Substitutions in an antibody Fv against a phosphocarrier protein

The starting design is an antibody Fv modelled against a phosphocarrier protein from Alphaproteobacteria, with both its heavy chain (HC) and light chain (LC) at the interface.

Target: MPVSNTSMSPATFWADDGTAGIVDRNSPDTPKTPGAPARQVTIVNRRGLHARASAAFARAAGAFRAEITVAKDDMSVPATSIMGLMMLGAARGDSIRLEATGDDAEAALVALETLVTERFGESE

Starting design: VH: EVQLVQSGAEVKKPGSSVKVSCKASGGSFDDYEISWVRQAPGQGLEWMGGIYLIVLMANYAQKFQGRVTITADESTSTAYMELSSLRSEDTAVYYCAREYDDDDDYGYSWGQGTLVTVSS VL: NFMLTQPHSVSESPGKTVTISCTRSSGSIGSDYVYWYQQRPGSAPTTVIYRDSERPSGVPDRFSGSIDSSSNSASLTISGLKTEDEADYYCQSDDSRRKIQVFGGGTKLTVL

Co-folded model of the target and the binder:
Amino acid sequence: MPVSNTSMSPATFWADDGTAGIVDRNSPDTPKTPGAPARQVTIVNRRGLHARASAAFARAAGAFRAEITVAKDDMSVPATSIMGLMMLGAARGDSIRLEATGDDAEAALVALETLVTERFGESE
Amino acid sequence: EVQLVQSGAEVKKPGSSVKVSCKASGGSFDDYEISWVRQAPGQGLEWMGGIYLIVLMANYAQKFQGRVTITADESTSTAYMELSSLRSEDTAVYYCAREYDDDDDYGYSWGQGTLVTVSS
Amino acid sequence: NFMLTQPHSVSESPGKTVTISCTRSSGSIGSDYVYWYQQRPGSAPTTVIYRDSERPSGVPDRFSGSIDSSSNSASLTISGLKTEDEADYYCQSDDSRRKIQVFGGGTKLTVL
Repeated sequence: MPVSNTSMSPATFWADDGTAGIVDRNSPDTPKTPGAPARQVTIVNRRGLHARASAAFARAAGAFRAEITVAKDDMSVPATSIMGLMMLGAARGDSIRLEATGDDAEAALVALETLVTERFGESE
Repeated sequence: EVQLVQSGAEVKKPGSSVKVSCKASGGSFDDYEISWVRQAPGQGLEWMGGIYLIVLMANYAQKFQGRVTITADESTSTAYMELSSLRSEDTAVYYCAREYDDDDDYGYSWGQGTLVTVSS
Repeated sequence: NFMLTQPHSVSESPGKTVTISCTRSSGSIGSDYVYWYQQRPGSAPTTVIYRDSERPSGVPDRFSGSIDSSSNSASLTISGLKTEDEADYYCQSDDSRRKIQVFGGGTKLTVL
């Protein structure tokens, strides 16, 4: 959903509505598919998951036949949600957890990890 | 280079609202924030909030939460800042500003400023 | 939440060098880019330093920006001072996690 809602949206949330994470039903505490491929990835680009990086991540994730979630702390968001990714507040040095299911799950995790470790193509 | 052109000066009564526009031209669409910064007479620059155009996500300084609303219209490359419940201490010059970074052209542009005077 | 502290004023003679500091109160100065703005009386700010140390087109090379991790500060250095450099100077950085911007209080540069 490209339109943001300063009060909230269906794939995202605003912190001041009382939700501890995205109102999307996914959260770090929700049981996940047992044995699903997962990666823990450290943010290394200077600006972290800022708008441009989140857009690149979401676009890359959307190219795969996989359902991918990204978690940080107690919040979990769809990898294709730019607003959700930004709301994780992931800065340089923070870790995010990627989980994927579907035909392309492992290929997607490899590609997304590479995108992060290559700093989203940013020079720093 | 991105150019930012703001709407003209306004004189407002206490308790009313003001809506200032900021039209961007030049440069490519990008996902940088358009910020709103104000400056009361003789005072420093004070960030009010901003909006990321790619998702229309607005963020606000705590001081202005609840009184300021920032929106944008991508089709016209225009951002808006509306400040409600105006009081005399809201008299200030209001600026918009935007970072841009194309392959061979980068910078941080400021609008010309919009004077808002709040008086009885 | 952090603050950026600048000296209220600095002064120096034409032809000399001045350095304006910008100290971050919590978290690392290196966590986010620092920008420097020049504002002459009656005018909108203009950017003199972009992303710590880059100069936008048209900014003389006598303006430079630097980061000092040990003092948790950024600095704007202006060499070969000219009377036209007399202005207010502001630093600014971001809080990437909260998606907010923080401005320093500004420094009035007087060129005597």

Numbering is sequential along each chain, and residues without an HC or LC label belong to the target. CDR-H2 rests on a hydrophobic helical patch formed by target A51, I82, M83 and M86. CDR-H1 meets R52, while CDR-L1 lies against the loop arginines R46, R47 and R92. All structures and binding changes here are computed, not measured in the lab.

1. Q: In CDR-H2, HC V55 rests on target I82, and HC M57 on M83 and M86. Evaluate how HC V55W with HC M57T compares with the starting design. A: It probably underperforms by a wide margin. No reliable pose emerges, so crowding by tryptophan and lost methionine packing are only possible explanations.

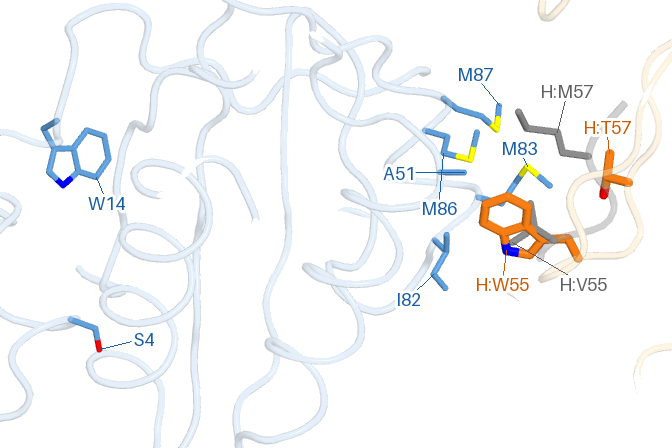
HC V55W and HC M57T near target I82, M83 and M86, with old side chains gray, new ones orange and target residues blue. Here and below, any dashes link polar atoms that lie close in one sampled model; some don't hold up in repeat predictions, and the text doesn't count them.

2. Q: LC G30 in CDR-L1 hydrogen-bonds through its backbone to target R46 and R92. Predict the direction in which LC G30D shifts affinity. A: Upward; affinity likely rises, and this becomes the parent sequence. The backbone bonds persist, and LC D32 gains a salt bridge to R47. Added negative charge plausibly suits this arginine-rich surface.

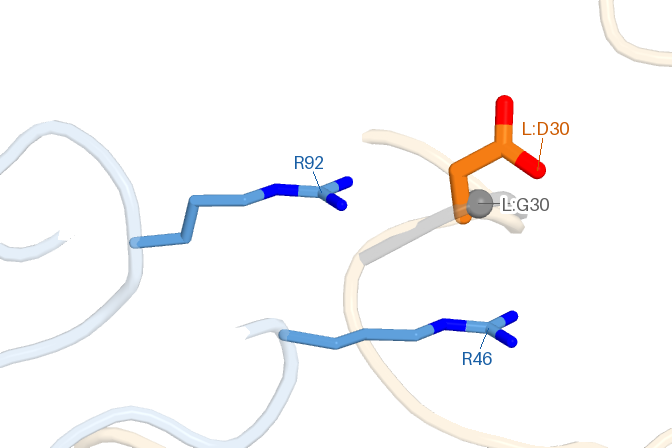
LC G30D beside target R46 and R92.

3. Q: HC M57 lies against target M83 and M86, and the LC D30 backbone bonds to R46 and R92. Does HC M57L with LC D30G leave binding unchanged? A: No, predicted binding goes down. The pose shifts, leucine only grazes M83, M86 and M87, and LC D32 loses its salt bridge. Either substitution could be responsible.

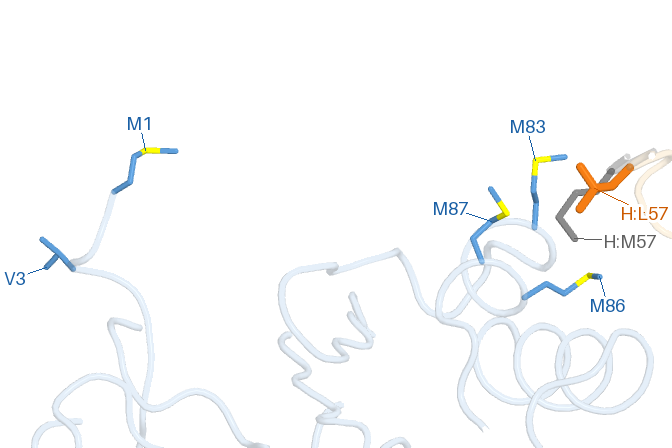
HC M57L near target M83, M86 and M87.

4. Q: HC I54 in CDR-H2 contacts target I82. Evaluate the effect of HC I54L on affinity. A: No discernible effect is predicted, and the parent sequence stays. Leucine also reaches I82, suggesting that the exact branching matters little here.

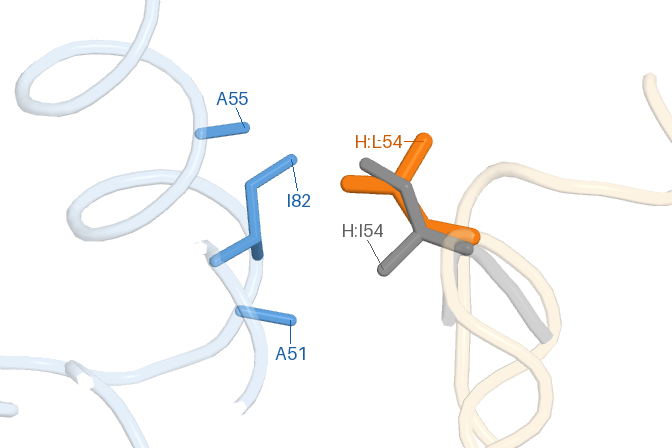
HC I54L with target A51, A55 and I82.

5. Q: LC S31 in CDR-L1 just brushes target R46. Evaluate how LC S31H compares with the parent sequence. A: It probably underperforms. Histidine makes no more contact, while LC D32 and LC Y35 lose their bonds to R47. The larger ring may unsettle the loop.

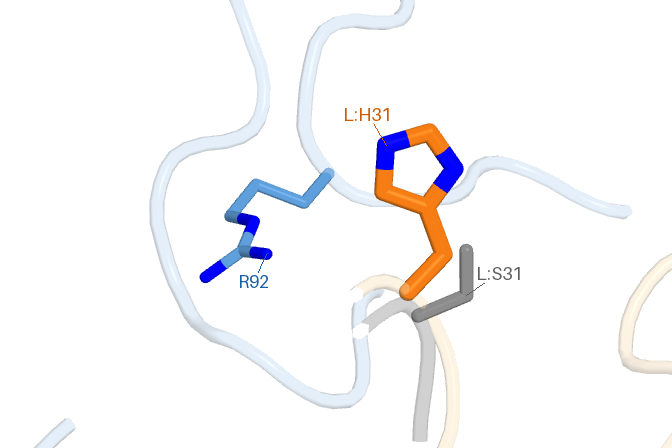
LC S31H near target R92.

6. Q: LC D30 meets target R46 and R92 through its backbone. Predict which way LC D30W shifts affinity. A: Downward; affinity likely drops sharply. Tryptophan lies against both arginines, but the backbone bond to R92 disappears, as do the bonds from LC D32 and LC Y35 to R47. Bulk seems a poor replacement for charge here.

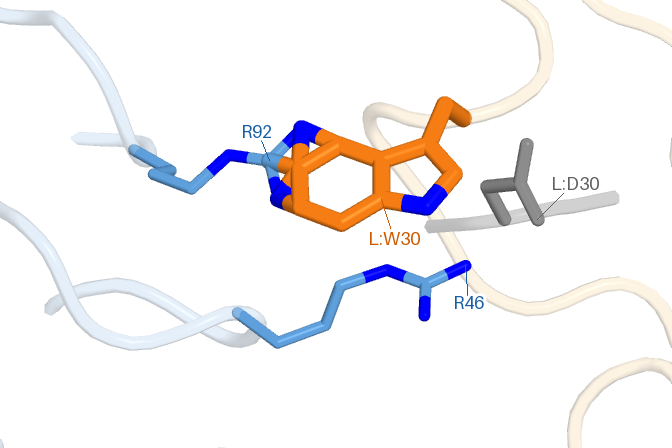
LC D30W beside target R46 and R92.

7. Q: HC M57 touches target M83 and M86, and LC K99 in CDR-L3 also touches M86. Does HC M57F with LC K99H leave binding unchanged? A: No, predicted binding goes up, and both substitutions are carried forward. Phenylalanine settles against M83 and M87, while histidine keeps the M86 contact and hydrogen-bonds to its backbone. Aromatic rings often pair well with methionine, though neither substitution can be credited alone.

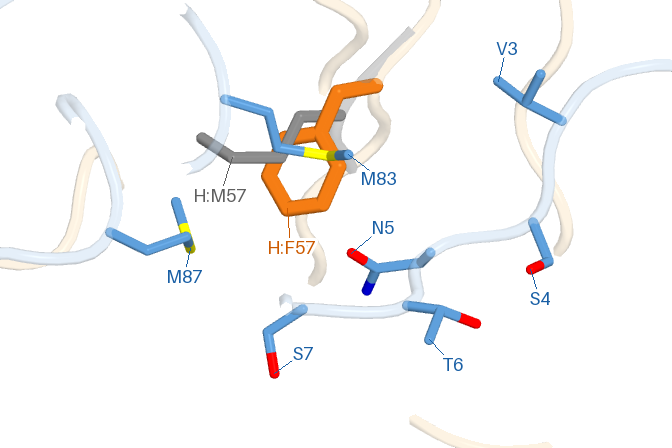
HC M57F with target M83 and M87.

8. Q: In CDR-H2, HC Y52 covers target A51 and M86, whereas HC L56 has no lasting contact. Evaluate the effect of HC Y52L with HC L56Y on affinity. A: Predicted affinity decreases. The pose moves, HC L52 keeps M86 but loses A51, and HC Y56 finds no partner. Losing the original ring may leave the patch less well covered.

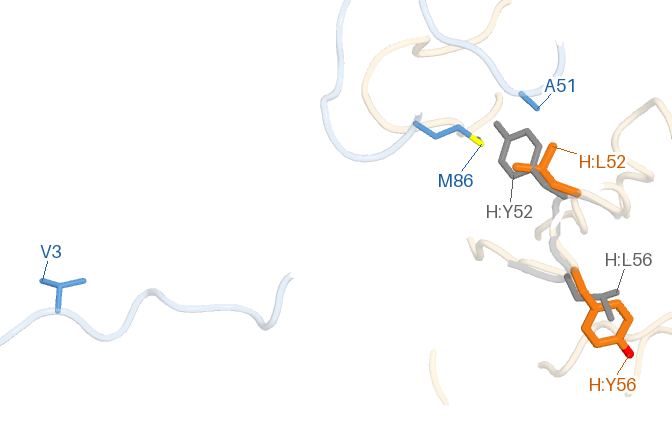
HC Y52L and HC L56Y near target A51 and M86.

9. Q: HC D102 in CDR-H3 has no consistent target contact. Evaluate how HC D102G compares with the parent sequence. A: It probably matches it, and is not kept. Glycine is equally disengaged. HC Y32 stops packing against R52, and LC D32 against R47, at no apparent cost.

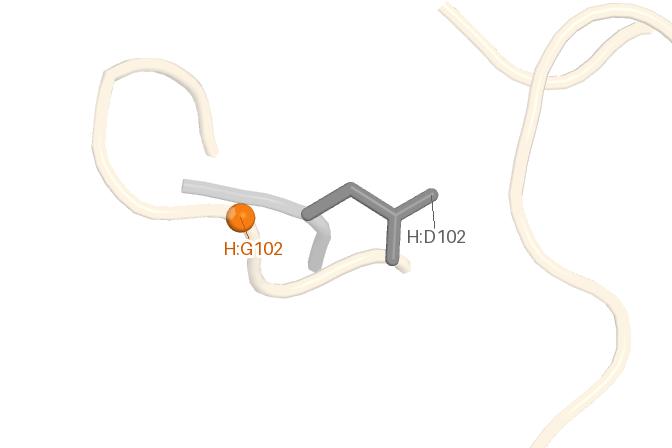
HC D102G, with no target residue close enough to draw.

10. Q: LC D32 in CDR-L1 bonds through its backbone to target R46 and lies against R47 in a salt bridge. Predict the direction in which LC D32E shifts affinity. A: Downward; affinity likely falls steeply. In a shifted pose, glutamate keeps the R46 bond but loses R47. Since the charge is unchanged, extra length is the likely problem.

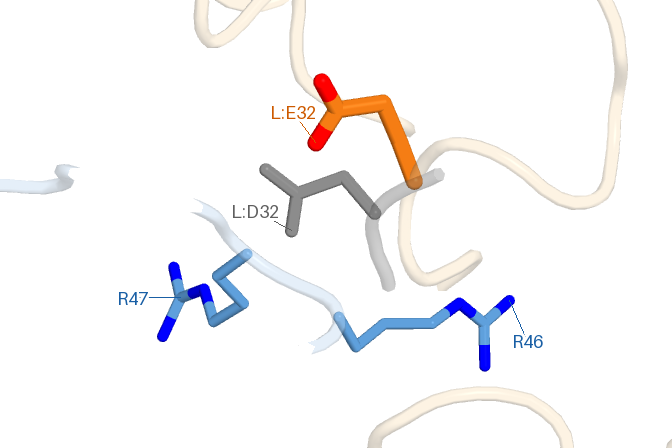
LC D32E beside target R46 and R47.

11. Q: LC D30 now forms salt bridges with target R46 and R92, and LC D32 with R47. Does LC D30E with LC D32R leave binding unchanged? A: No, predicted binding goes far down. There is no dependable pose to inspect. Repulsion between the new arginine and the target's arginines is plausible, but the longer acid may also contribute.

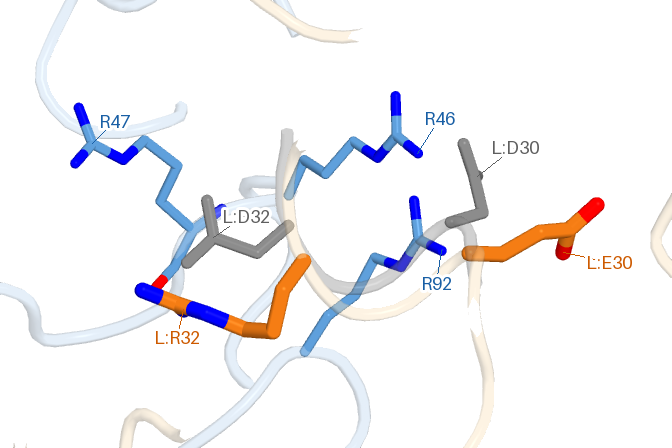
LC D30E and LC D32R near target R46, R47 and R92.

12. Q: HC E33 in CDR-H1 has no regular partner on the target. Evaluate the effect of HC E33T on affinity. A: No discernible effect is expected, so the parent sequence stands. Threonine also stays uninvolved, suggesting this charge contributes little.

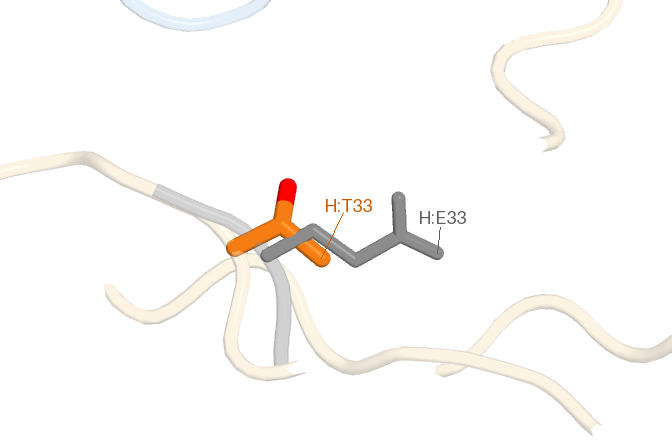
HC E33T, with no target residue near enough to show.

13. Q: Neither HC D102 nor HC Y108 in CDR-H3 holds a lasting target contact. Evaluate how HC D102G with HC Y108A compares with the parent sequence. A: It probably outperforms it, and both substitutions are kept. Glycine only skims R47 and R52, and alanine remains disengaged. However, the pose shifts: HC Y100 and the HC D31 backbone gain hydrogen bonds to R52, and HC F57 reaches M86. Since HC D102G alone is neutral, HC Y108A or the combination presumably lets the loop resettle.

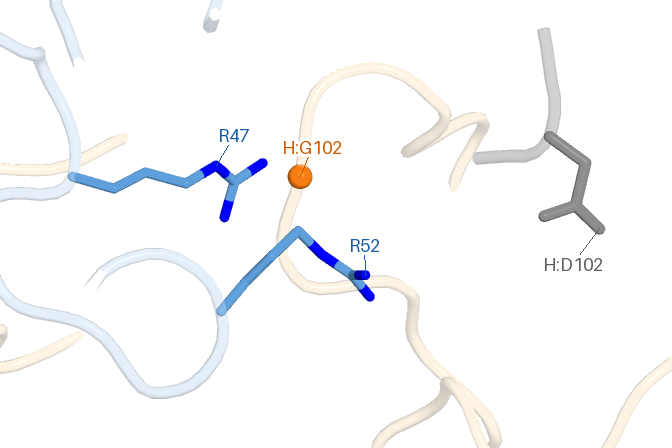
HC D102G near target R47 and R52, with the old binder laid onto the new pose.

14. Q: LC D32 now holds only its backbone bond to target R46. Predict which way LC D32E shifts affinity in this setting. A: Downward; affinity likely drops. Glutamate hardly reaches R46, the pose moves, and CDR-H3 loses hydrogen bonds to H50 and R52. Aspartate seems to help position the binder even without its salt bridge.

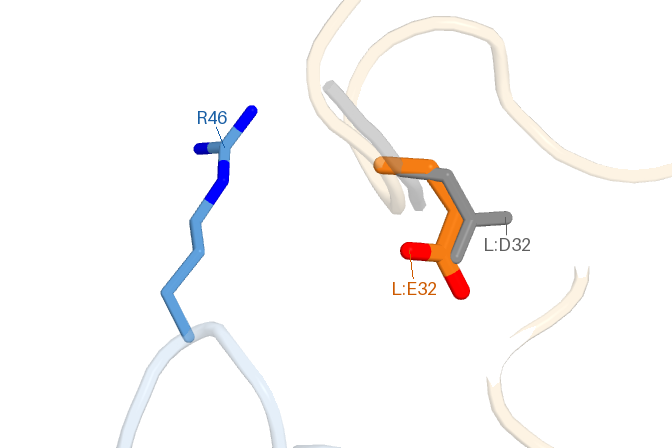
LC D32E near target R46, with the old binder overlaid on the new pose.

15. Q: The LC D32 backbone bonds to target R46, while LC Y33 rests against R46, R47 and E124 and hydrogen-bonds to E124. Does LC D32S with LC Y33L leave binding unchanged? A: No, predicted binding falls greatly. Serine merely brushes R46, and leucine keeps the arginine contacts but loses E124. Either loss could matter.

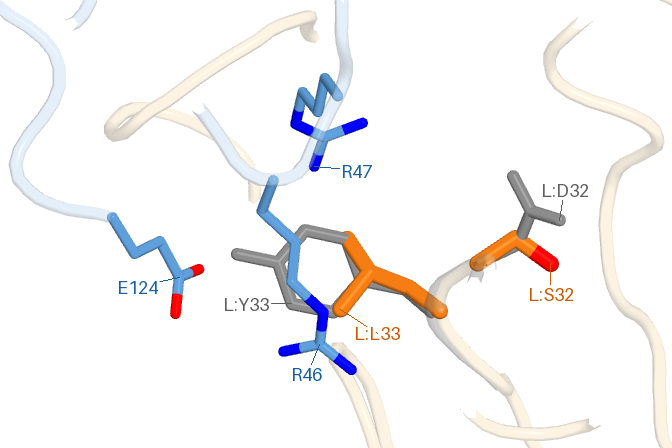
LC D32S and LC Y33L with target R46, R47 and E124.

16. Q: HC I54 now touches target A51, and LC H99 lies against M86 and bonds to its backbone. Evaluate the effect of HC I54W with LC H99Y on affinity. A: No discernible effect is predicted, and neither is kept. Tryptophan spans A51, R52 and A55. Tyrosine bonds to the backbones of L49 and M86 and contacts H50, A51 and M86, while HC E33 gains a salt bridge to R52. Lost CDR-H3 hydrogen bonds to H50 and R52 may offset these gains.

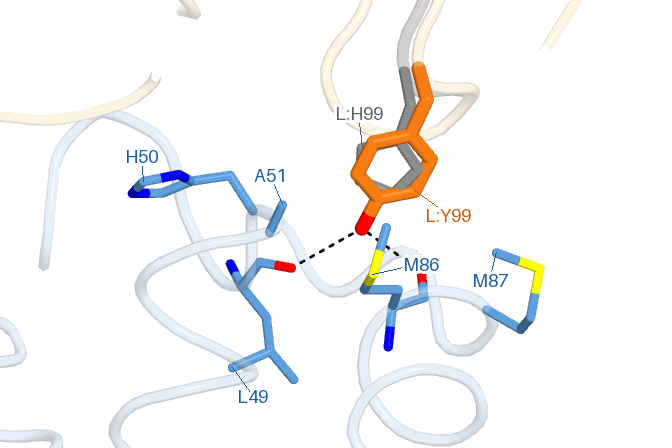
LC H99Y among target L49, H50, A51 and M86, with the old binder overlaid on the new pose.

Design 13 is the best overall and is predicted to bind far better than the start. It carries HC M57F, HC D102G, HC Y108A, LC G30D and LC K99H.

Final design: VH: EVQLVQSGAEVKKPGSSVKVSCKASGGSFDDYEISWVRQAPGQGLEWMGGIYLIVLFANYAQKFQGRVTITADESTSTAYMELSSLRSEDTAVYYCAREYDGDDDYGASWGQGTLVTVSS VL: NFMLTQPHSVSESPGKTVTISCTRSSGSIDSDYVYWYQQRPGSAPTTVIYRDSERPSGVPDRFSGSIDSSSNSASLTISGLKTEDEADYYCQSDDSRRHIQVFGGGTKLTVL

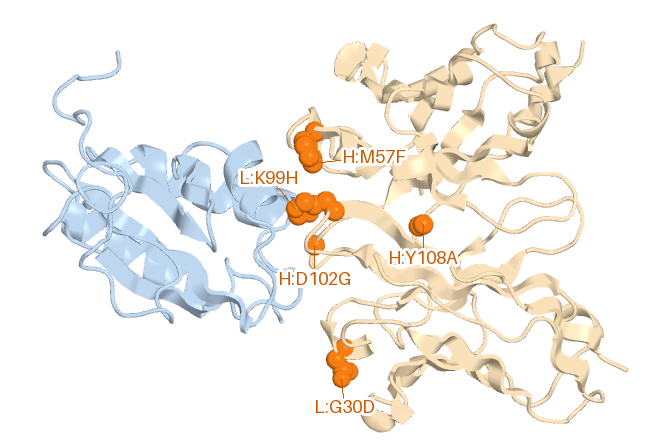
The final complex, with the target pale blue, the binder pale orange and side chains that differ from the start as orange spheres.

Against target R46, R47 and R92, the predictions favor short acids at LC 30 and LC 32, with tyrosine retained at LC 33. On the hydrophobic patch, they favor designs with aromatic rings at HC 52 and HC 57, compact valine at HC 55, and a hydrogen-bonding ring at LC 99, while HC 54 accepts several hydrophobic shapes. Small residues at HC 102 and HC 108 are favored together, apparently helping HC Y100 and HC D101 meet R52 and H50. The predictions disfavor bulk at LC 30 or LC 31 and every design that replaces LC D32, even with glutamate.